The target is a YbjN domain-containing protein from Avibacterium, or possibly one domain of it: MSNQYTAIELKETLLDQGYREVYIFNEDLVVVKAYGRTYLLGLYPDGDIQILYMLKENSPFSLSKINELNSDYRNASFFTGKDDENTLIVQFTITGLGEKLTPRKVVEGLERADAILRSVDFDDLLD

The starting binder is a nanobody: QVQLQESGGGLVQAGGSLRLSCAASGNIFSIIIMGWYRQAPGKEREFVAAIIFTGSTNYADSVKGRFTISRDNAKNTVYLQMNSLKPEDTAVYYCASWLGDYWGQGTQVTVSS

The two are predicted to dock like this:
Amino acid sequence: MSNQYTAIELKETLLDQGYREVYIFNEDLVVVKAYGRTYLLGLYPDGDIQILYMLKENSPFSLSKINELNSDYRNASFFTGKDDENTLIVQFTITGLGEKLTPRKVVEGLERADAILRSVDFDDLLD
Amino acid sequence: QVQLQESGGGLVQAGGSLRLSCAASGNIFSIIIMGWYRQAPGKEREFVAAIIFTGSTNYADSVKGRFTISRDNAKNTVYLQMNSLKPEDTAVYYCASWLGDYWGQGTQVTVSS
């Protein structure tokens, strides 16, 4: 028995929940354009869904400021790209803790991601 | 304002290999997902392969196992390794953003029998 959404199932779920721009990238990844941003939703065998957001700047991000920011959020991680300090990756994971995520939990995860991103001053994170 | 420049096309015999490159410049925030498309004369443009900045990939069924897409984020460059080429792979190959906002000018690949 699998707790993992298929990409098709996740797309149908999000469309049913009112999202309008949901695209299947491959069997493990769905792209959602919502709240003025593009989110990548990764599907994991244990049923977790990882939400990724990427922001690239013309200046490097400050690692010390990113470290301080990470202490403010329990379920978001902020980090630079590998060998690319001009890229900030923000990661949110929705965990079912051994159960399949309900459609409401998926939507709440996206809404929380939006709320967190709205609370961050990204320009302040630059060197 | 993204500029995409393909290179590496050419003439090759069936069974051969080519490697295409796509260099991206300008405002690269729109290149989160990059891909290759192709268009043969008289046919519609078709998807070949795509790659996300994290490395996840997608391939058209017609090229799976023969083509490999990769990217070097530090160089803002995407590659398409094409092996076991067939005459039906003959086309102009375009580098593009996956959702179609930016396109290169194309590079010709011709596979002779």

The site lies mostly on the target's β-strands. At the start, the binder's CDR1 loop lies against target residues M54 to E57, CDR2 runs from F25 and N26 across to L40 and I89, and CDR3 covers Y23 to F25, V31 and K33. Residues are numbered sequentially along each chain, with no antibody numbering scheme.

All structures and binding outcomes here are computed predictions, not measurements. Each mutant is made from the best design so far, the template, and compared with it.

## F29L in CDR1

Would F29L be expected to raise or lower binding? Neither, most likely, so the template stays. The binder's F29 rests against target L55, K56 and E57, while leucine finds no steady contact. The ring's packing apparently contributes little.

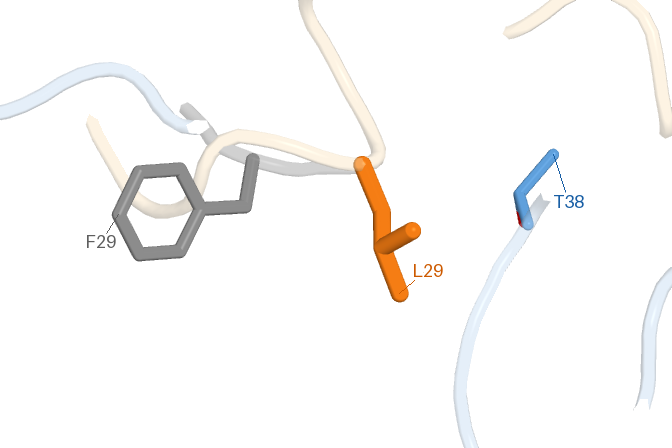
F29L near target T38, with the old binder laid onto the new pose, the old side chain gray, the new one orange and target residues blue. Throughout, dashed lines are the polar contacts of just the one model drawn; the text goes by what most predictions agree on, which may be fewer bonds.

## F29N in CDR1

Does F29N loosen the binder's predicted hold on the target? No, the hold becomes far firmer, and this mutant becomes the template. In place of the ring's packing, asparagine hydrogen-bonds to the backbone of target K56. Leucine is similar in size but cannot make that bond, which suggests the amide is what counts.

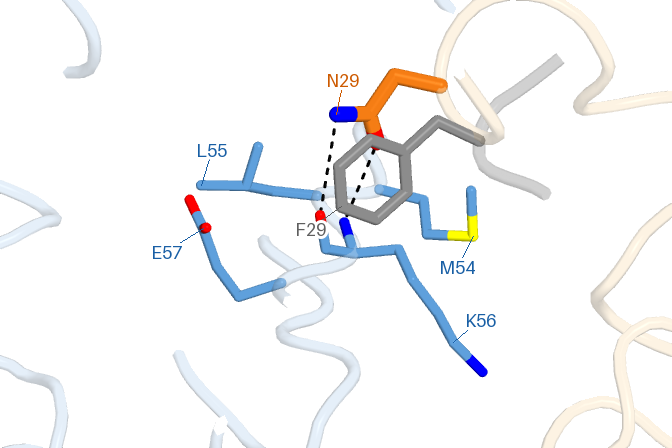
F29N beside target M54, L55, K56 and E57.

## I51L in CDR2

Does I51L retain, exceed or fall short of the template's predicted binding? It falls short. Both side chains only graze target F25. Elsewhere, binder I52 gains contact with target L40, and binder D101 forms a salt bridge with target K33. These contacts do not explain the loss.

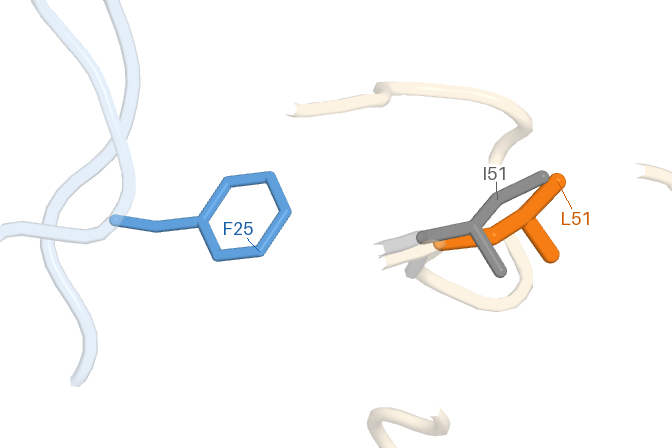
I51L near target F25.

## I33L in CDR1

Is I33L likely to raise or lower binding? Lower it, by prediction. Leucine sits against target F25 and V31 just as isoleucine does, and binder L99 and D101 pick up contacts with target K33. With the same partners on offer, the difference may lie in shape, since leucine branches one carbon farther from the backbone.

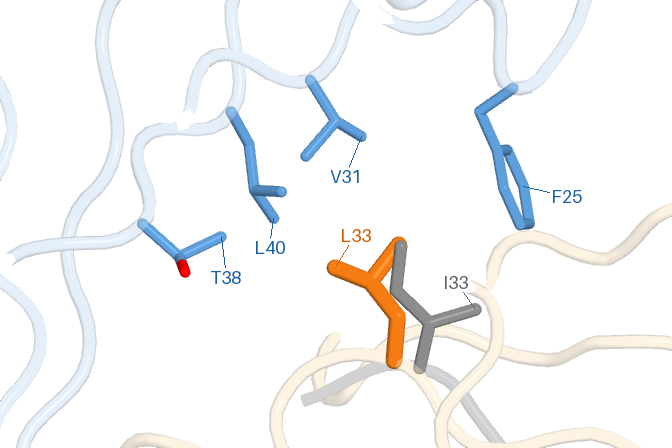
I33L among target F25, V31, T38 and L40.

## T57Q in CDR2

Does T57Q weaken the modelled hold? Yes, it does. The backbone of binder T57 hydrogen-bonds to target N26, whereas glutamine only brushes target F25 and N26. Threonine favors an extended backbone and may keep this stretch positioned for the bond. The salt bridge from binder D101 to target K33 appears again without making up the loss.

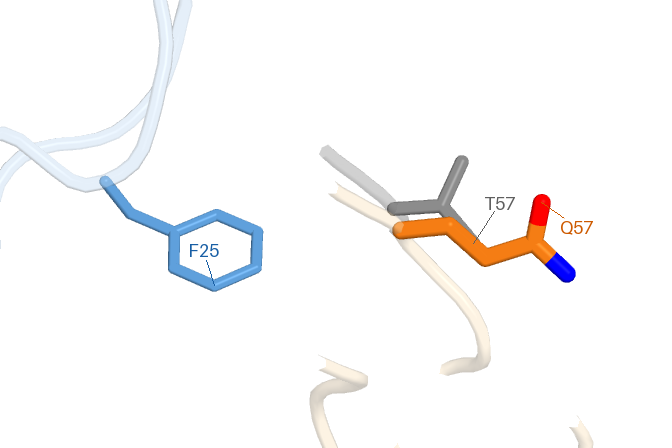
T57Q near target F25.

## A50P in CDR2

Does A50P keep, improve on or fall below the template's predicted binding? It falls far below. The binder's small A50 tucks against target F25, and with proline there is no reliable pose to inspect. Proline restricts the backbone and lacks an amide hydrogen, so it may distort the strand leading into the loop.

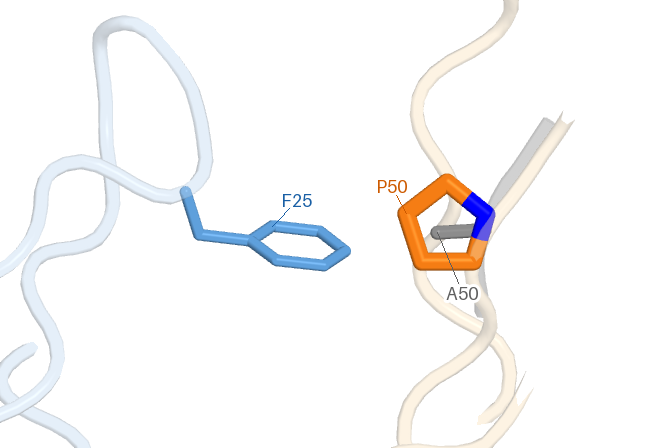
A50P beside target F25.

## I33V in CDR1

Would I33V be expected to strengthen or weaken binding? Weaken it, by a large margin. Valine, one carbon shorter, keeps target F25 but loses target V31, and the backbone bond from binder T57 to target N26 disappears too. Binder L99 and D101 gain contacts with target K33, to no avail. Reach seems to matter here as well as shape.

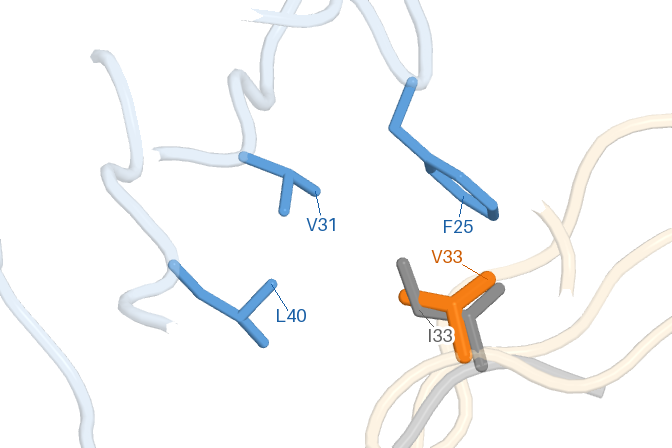
I33V with target F25, V31 and L40.

## I52T in CDR2

Does I52T reduce the predicted grip on the target? No, the grip tightens, and the template now carries F29N/I52T. Isoleucine lies against target F25 and L29, while threonine keeps F25 and trades L29 for L40. Binder I33 also reaches target L40, and binder D101 pairs with target K33. The smaller, still β-branched side chain may let the loops settle closer to this hydrophobic patch.

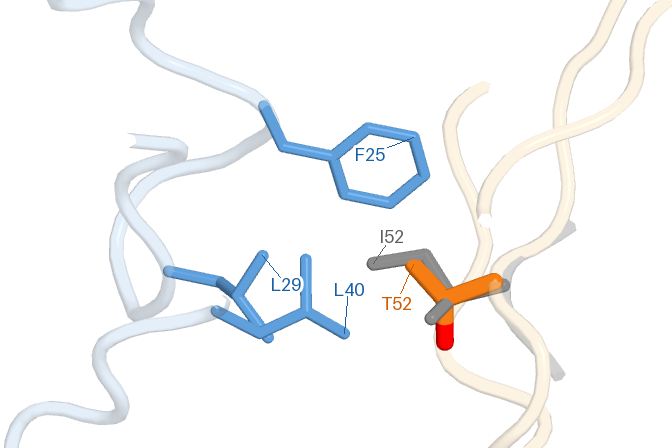
I52T among target F25, L29 and L40.

## N58D in CDR2

Does N58D retain, exceed or fall short of the template's computed binding? It roughly retains it, and the template stays. Binder N58 both touches target F25 and hydrogen-bonds to its backbone. Aspartate has nearly the same shape and keeps the packing but loses the bond, so fit appears to matter more than that bond.

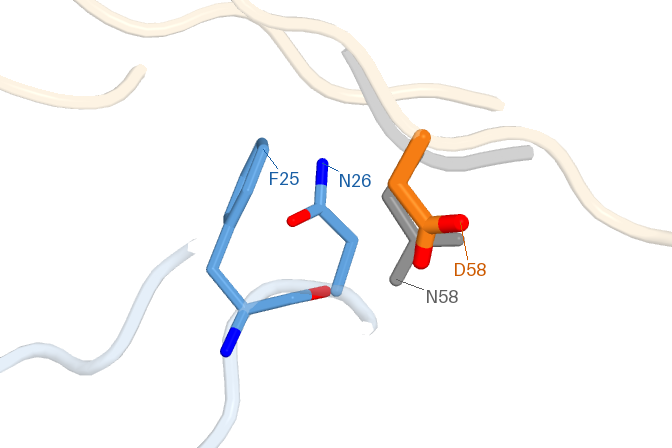
N58D beside target F25 and N26.

## I33S in CDR1

Should we expect I33S to raise or lower binding? Lower it, and sharply. In this template, binder I33 nestles among target F25, V31 and L40. Small, polar serine hardly reaches even F25, probably leaving the hydrophobic patch poorly covered. A new contact between binder I32 and target Y39 does not compensate.

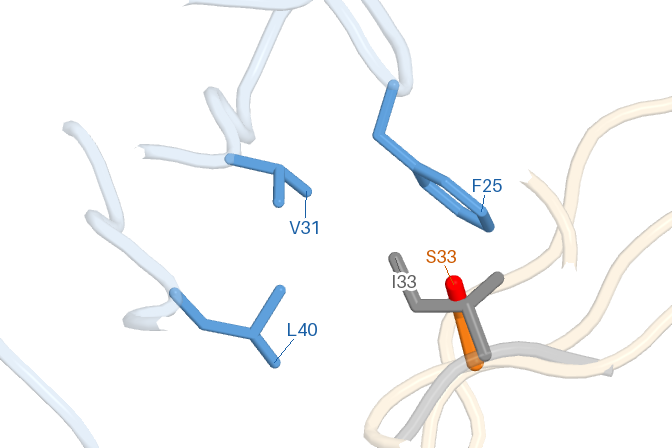
I33S with target F25, V31 and L40.

## I32M in CDR1

Does I32M loosen the modelled hold? No, the hold is essentially unaffected, and the template stays. Methionine keeps isoleucine's contacts with target T38, L40 and M54 and adds target Y53. The position seems to accept either hydrophobic shape, with no evident reward for extra reach.

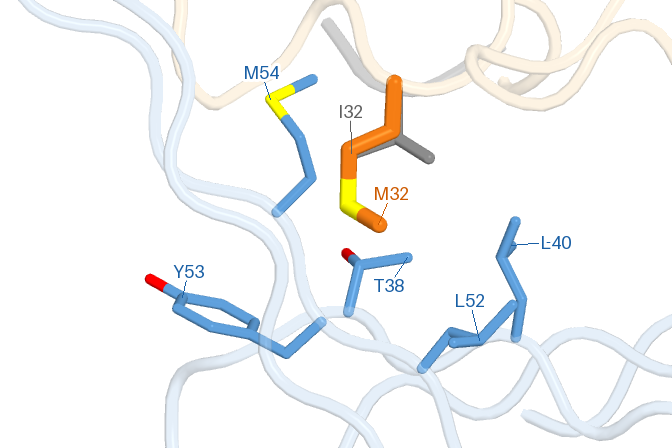
I32M among target T38, L40, L52, Y53 and M54.

## D101P in CDR3

Does D101P match, beat or trail the template's predicted binding? It about matches it and is not carried forward. The salt bridge from binder D101 to target K33 is gone, and proline has no lasting contact with the target. The bridge therefore looks dispensable, which fits its appearance in weaker mutants as well as in the template.

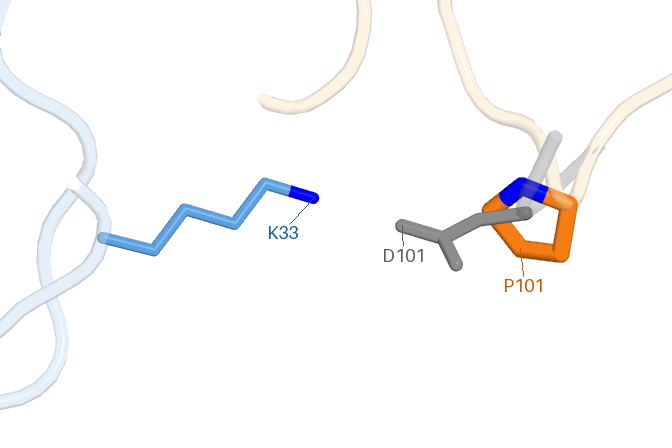
D101P near target K33.

## S56K in CDR2

Would S56K be expected to raise or lower binding? Lower it, by a lot. Binder S56 hydrogen-bonds to target N26, while lysine loses that bond and only skims target F25. A short hydroxyl side chain suits a nearby partner, and lysine's long, flexible chain probably carries its polar tip past it.

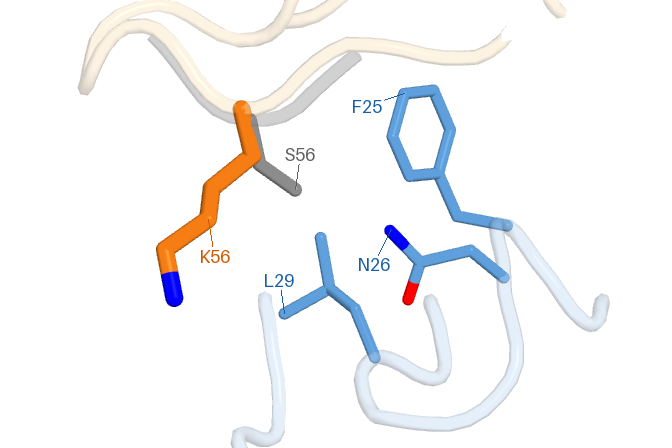
S56K near target F25, N26 and L29.

## F53S in CDR2

Does F53S reduce the predicted hold on the target? Yes, greatly. The ring of binder F53 spans target L40, M54 and I89, and serine keeps only M54. The bond from binder N29 to the target K56 backbone also goes, suggesting that the ring helps seat the neighboring loop as well as covering a hydrophobic surface.

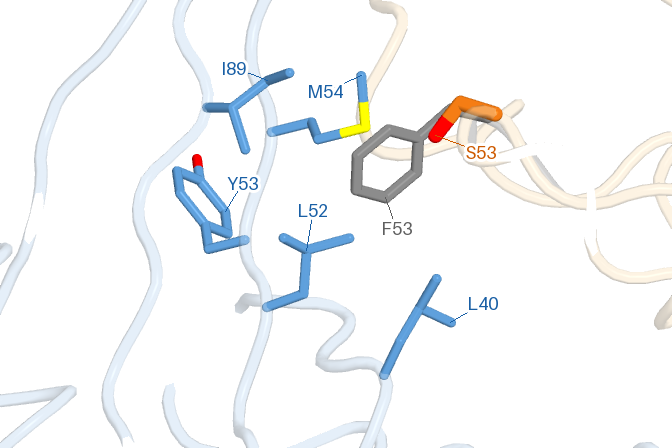
F53S with target L40, L52, Y53, M54 and I89.

## N58Y in CDR2

Does N58Y retain, exceed or fall short of the template's modelled binding? It falls far short. Asparagine fits against target F25 and bonds to its backbone, but the tyrosine mutant has no dependable pose. Since aspartate gives up that bond at little predicted cost, the ring's bulk is the likelier problem.

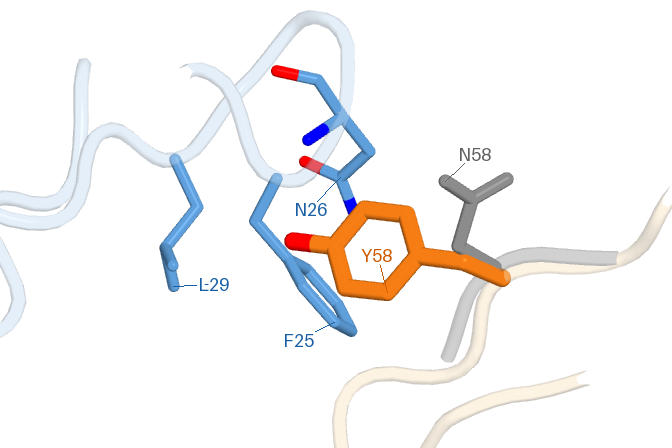
N58Y laid onto the earlier design's pose, near target F25, N26 and L29.

## F53A in CDR2

Is F53A expected to strengthen or weaken binding? Weaken it. Like serine, alanine keeps target M54 but gives up target L40 and I89, and this time binder S56 loses its bond to target N26. Both results point to a need for a large side chain. Alanine's milder penalty may reflect its nonpolar character.

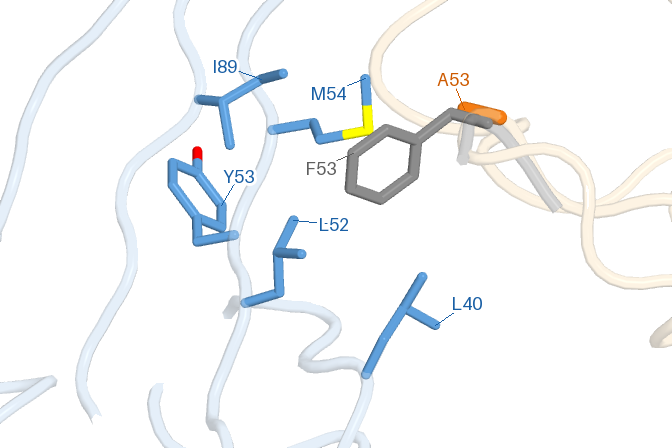
F53A with target L40, L52, Y53, M54 and I89.

## N29Y in CDR1

Does N29Y loosen the predicted grip? Yes, by a wide margin. In the template, binder N29 touches target L55 and K56 and bonds to the K56 backbone. Tyrosine keeps only the L55 contact, and the bridge from binder D101 to target K33 drops out. Like phenylalanine and leucine, tyrosine misses the backbone bond, probably because its hydroxyl sits too far out.

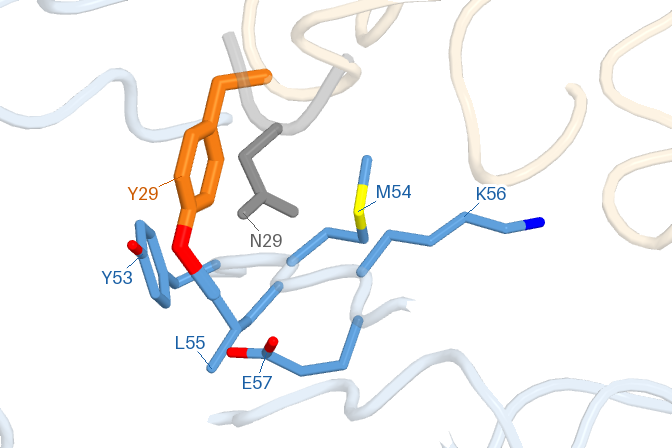
N29Y beside target Y53, M54, L55, K56 and E57.

## F53Y in CDR2

Does F53Y keep, improve on or fall below the template's computed binding? It keeps about the same level, so phenylalanine stays. Tyrosine still covers target M54 and I89, adds target T87 and hydrogen-bonds to target D84. However, both it and binder T52 lose contact with target L40. The gains and losses may cancel, with an aromatic ring preserving the main fit.

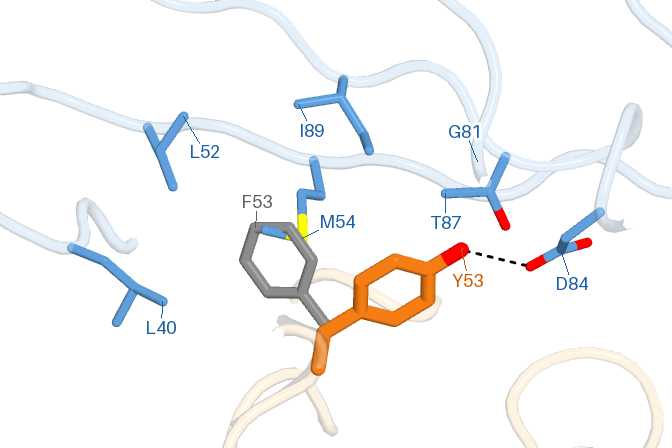
F53Y among target L40, L52, M54, G81, D84, T87 and I89.

## T54I in CDR2

Would T54I be expected to raise or lower binding? Raise it, most likely, and this mutant becomes the template. Binder T54 hardly touches target L52, whereas isoleucine settles against target L40 and L52. Replacing a hydroxyl with an ethyl group keeps the β-branch and adds nonpolar reach, which plausibly suits these leucines.

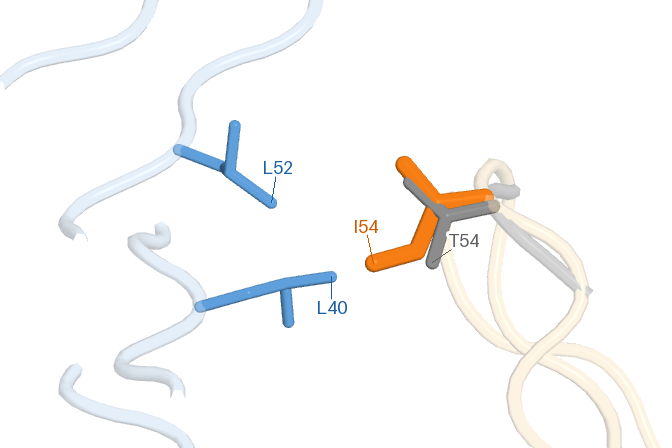
T54I beside target L40 and L52.

## The resulting design

The best design overall is F29N/I52T/T54I: QVQLQESGGGLVQAGGSLRLSCAASGNINSIIIMGWYRQAPGKEREFVAAITFIGSTNYADSVKGRFTISRDNAKNTVYLQMNSLKPEDTAVYYCASWLGDYWGQGTQVTVSS

It is predicted to bind far better than the starting nanobody, with a confidently modelled interface. The framework contributes too: binder N76 and the backbone of N73 hydrogen-bond to target K56, and binder A74 touches target D84.

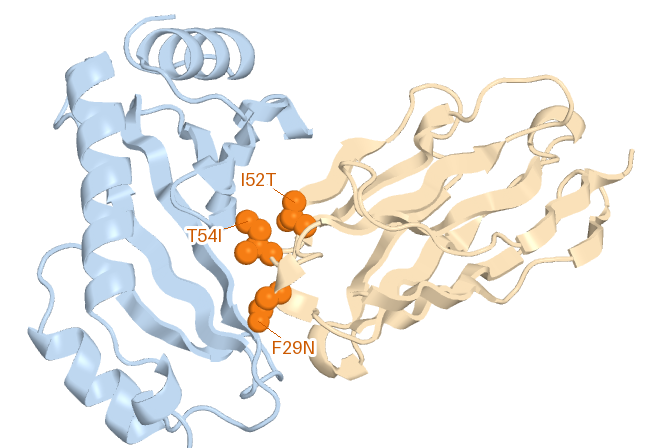
The whole final complex, with the target pale blue, the binder pale orange and the side chains that differ from the start as orange spheres.

## What this target wants

The predictions favor a closely fitted cover for the hydrophobic strand surface formed by target F25, V31, L40, L52, M54 and I89. On the binder, that means isoleucine at 33, an aromatic ring at 53 and a nonpolar side chain such as isoleucine at 54. Threonine is preferred to isoleucine at 52, while 32 takes isoleucine or methionine. Binder W98 also lies across target Y23 to F25 and V31, though no mutant tests its importance.

Around that surface, the predictions favor short polar side chains. Binder N29 bonds to the backbone of target K56, and binder S56 and the T57 backbone engage target N26. Binder position 58 accepts either asparagine or aspartate against target F25.

The binder changes predicted to hurt are shrinking 33 or 53, swapping isoleucine for leucine at 33 or 51, putting proline at 50, and placing long or bulky side chains at 29 or 56 to 58. An added contact is not enough on its own: the salt bridge to target K33 and the hydrogen bond to target D84 bring no clear predicted gain.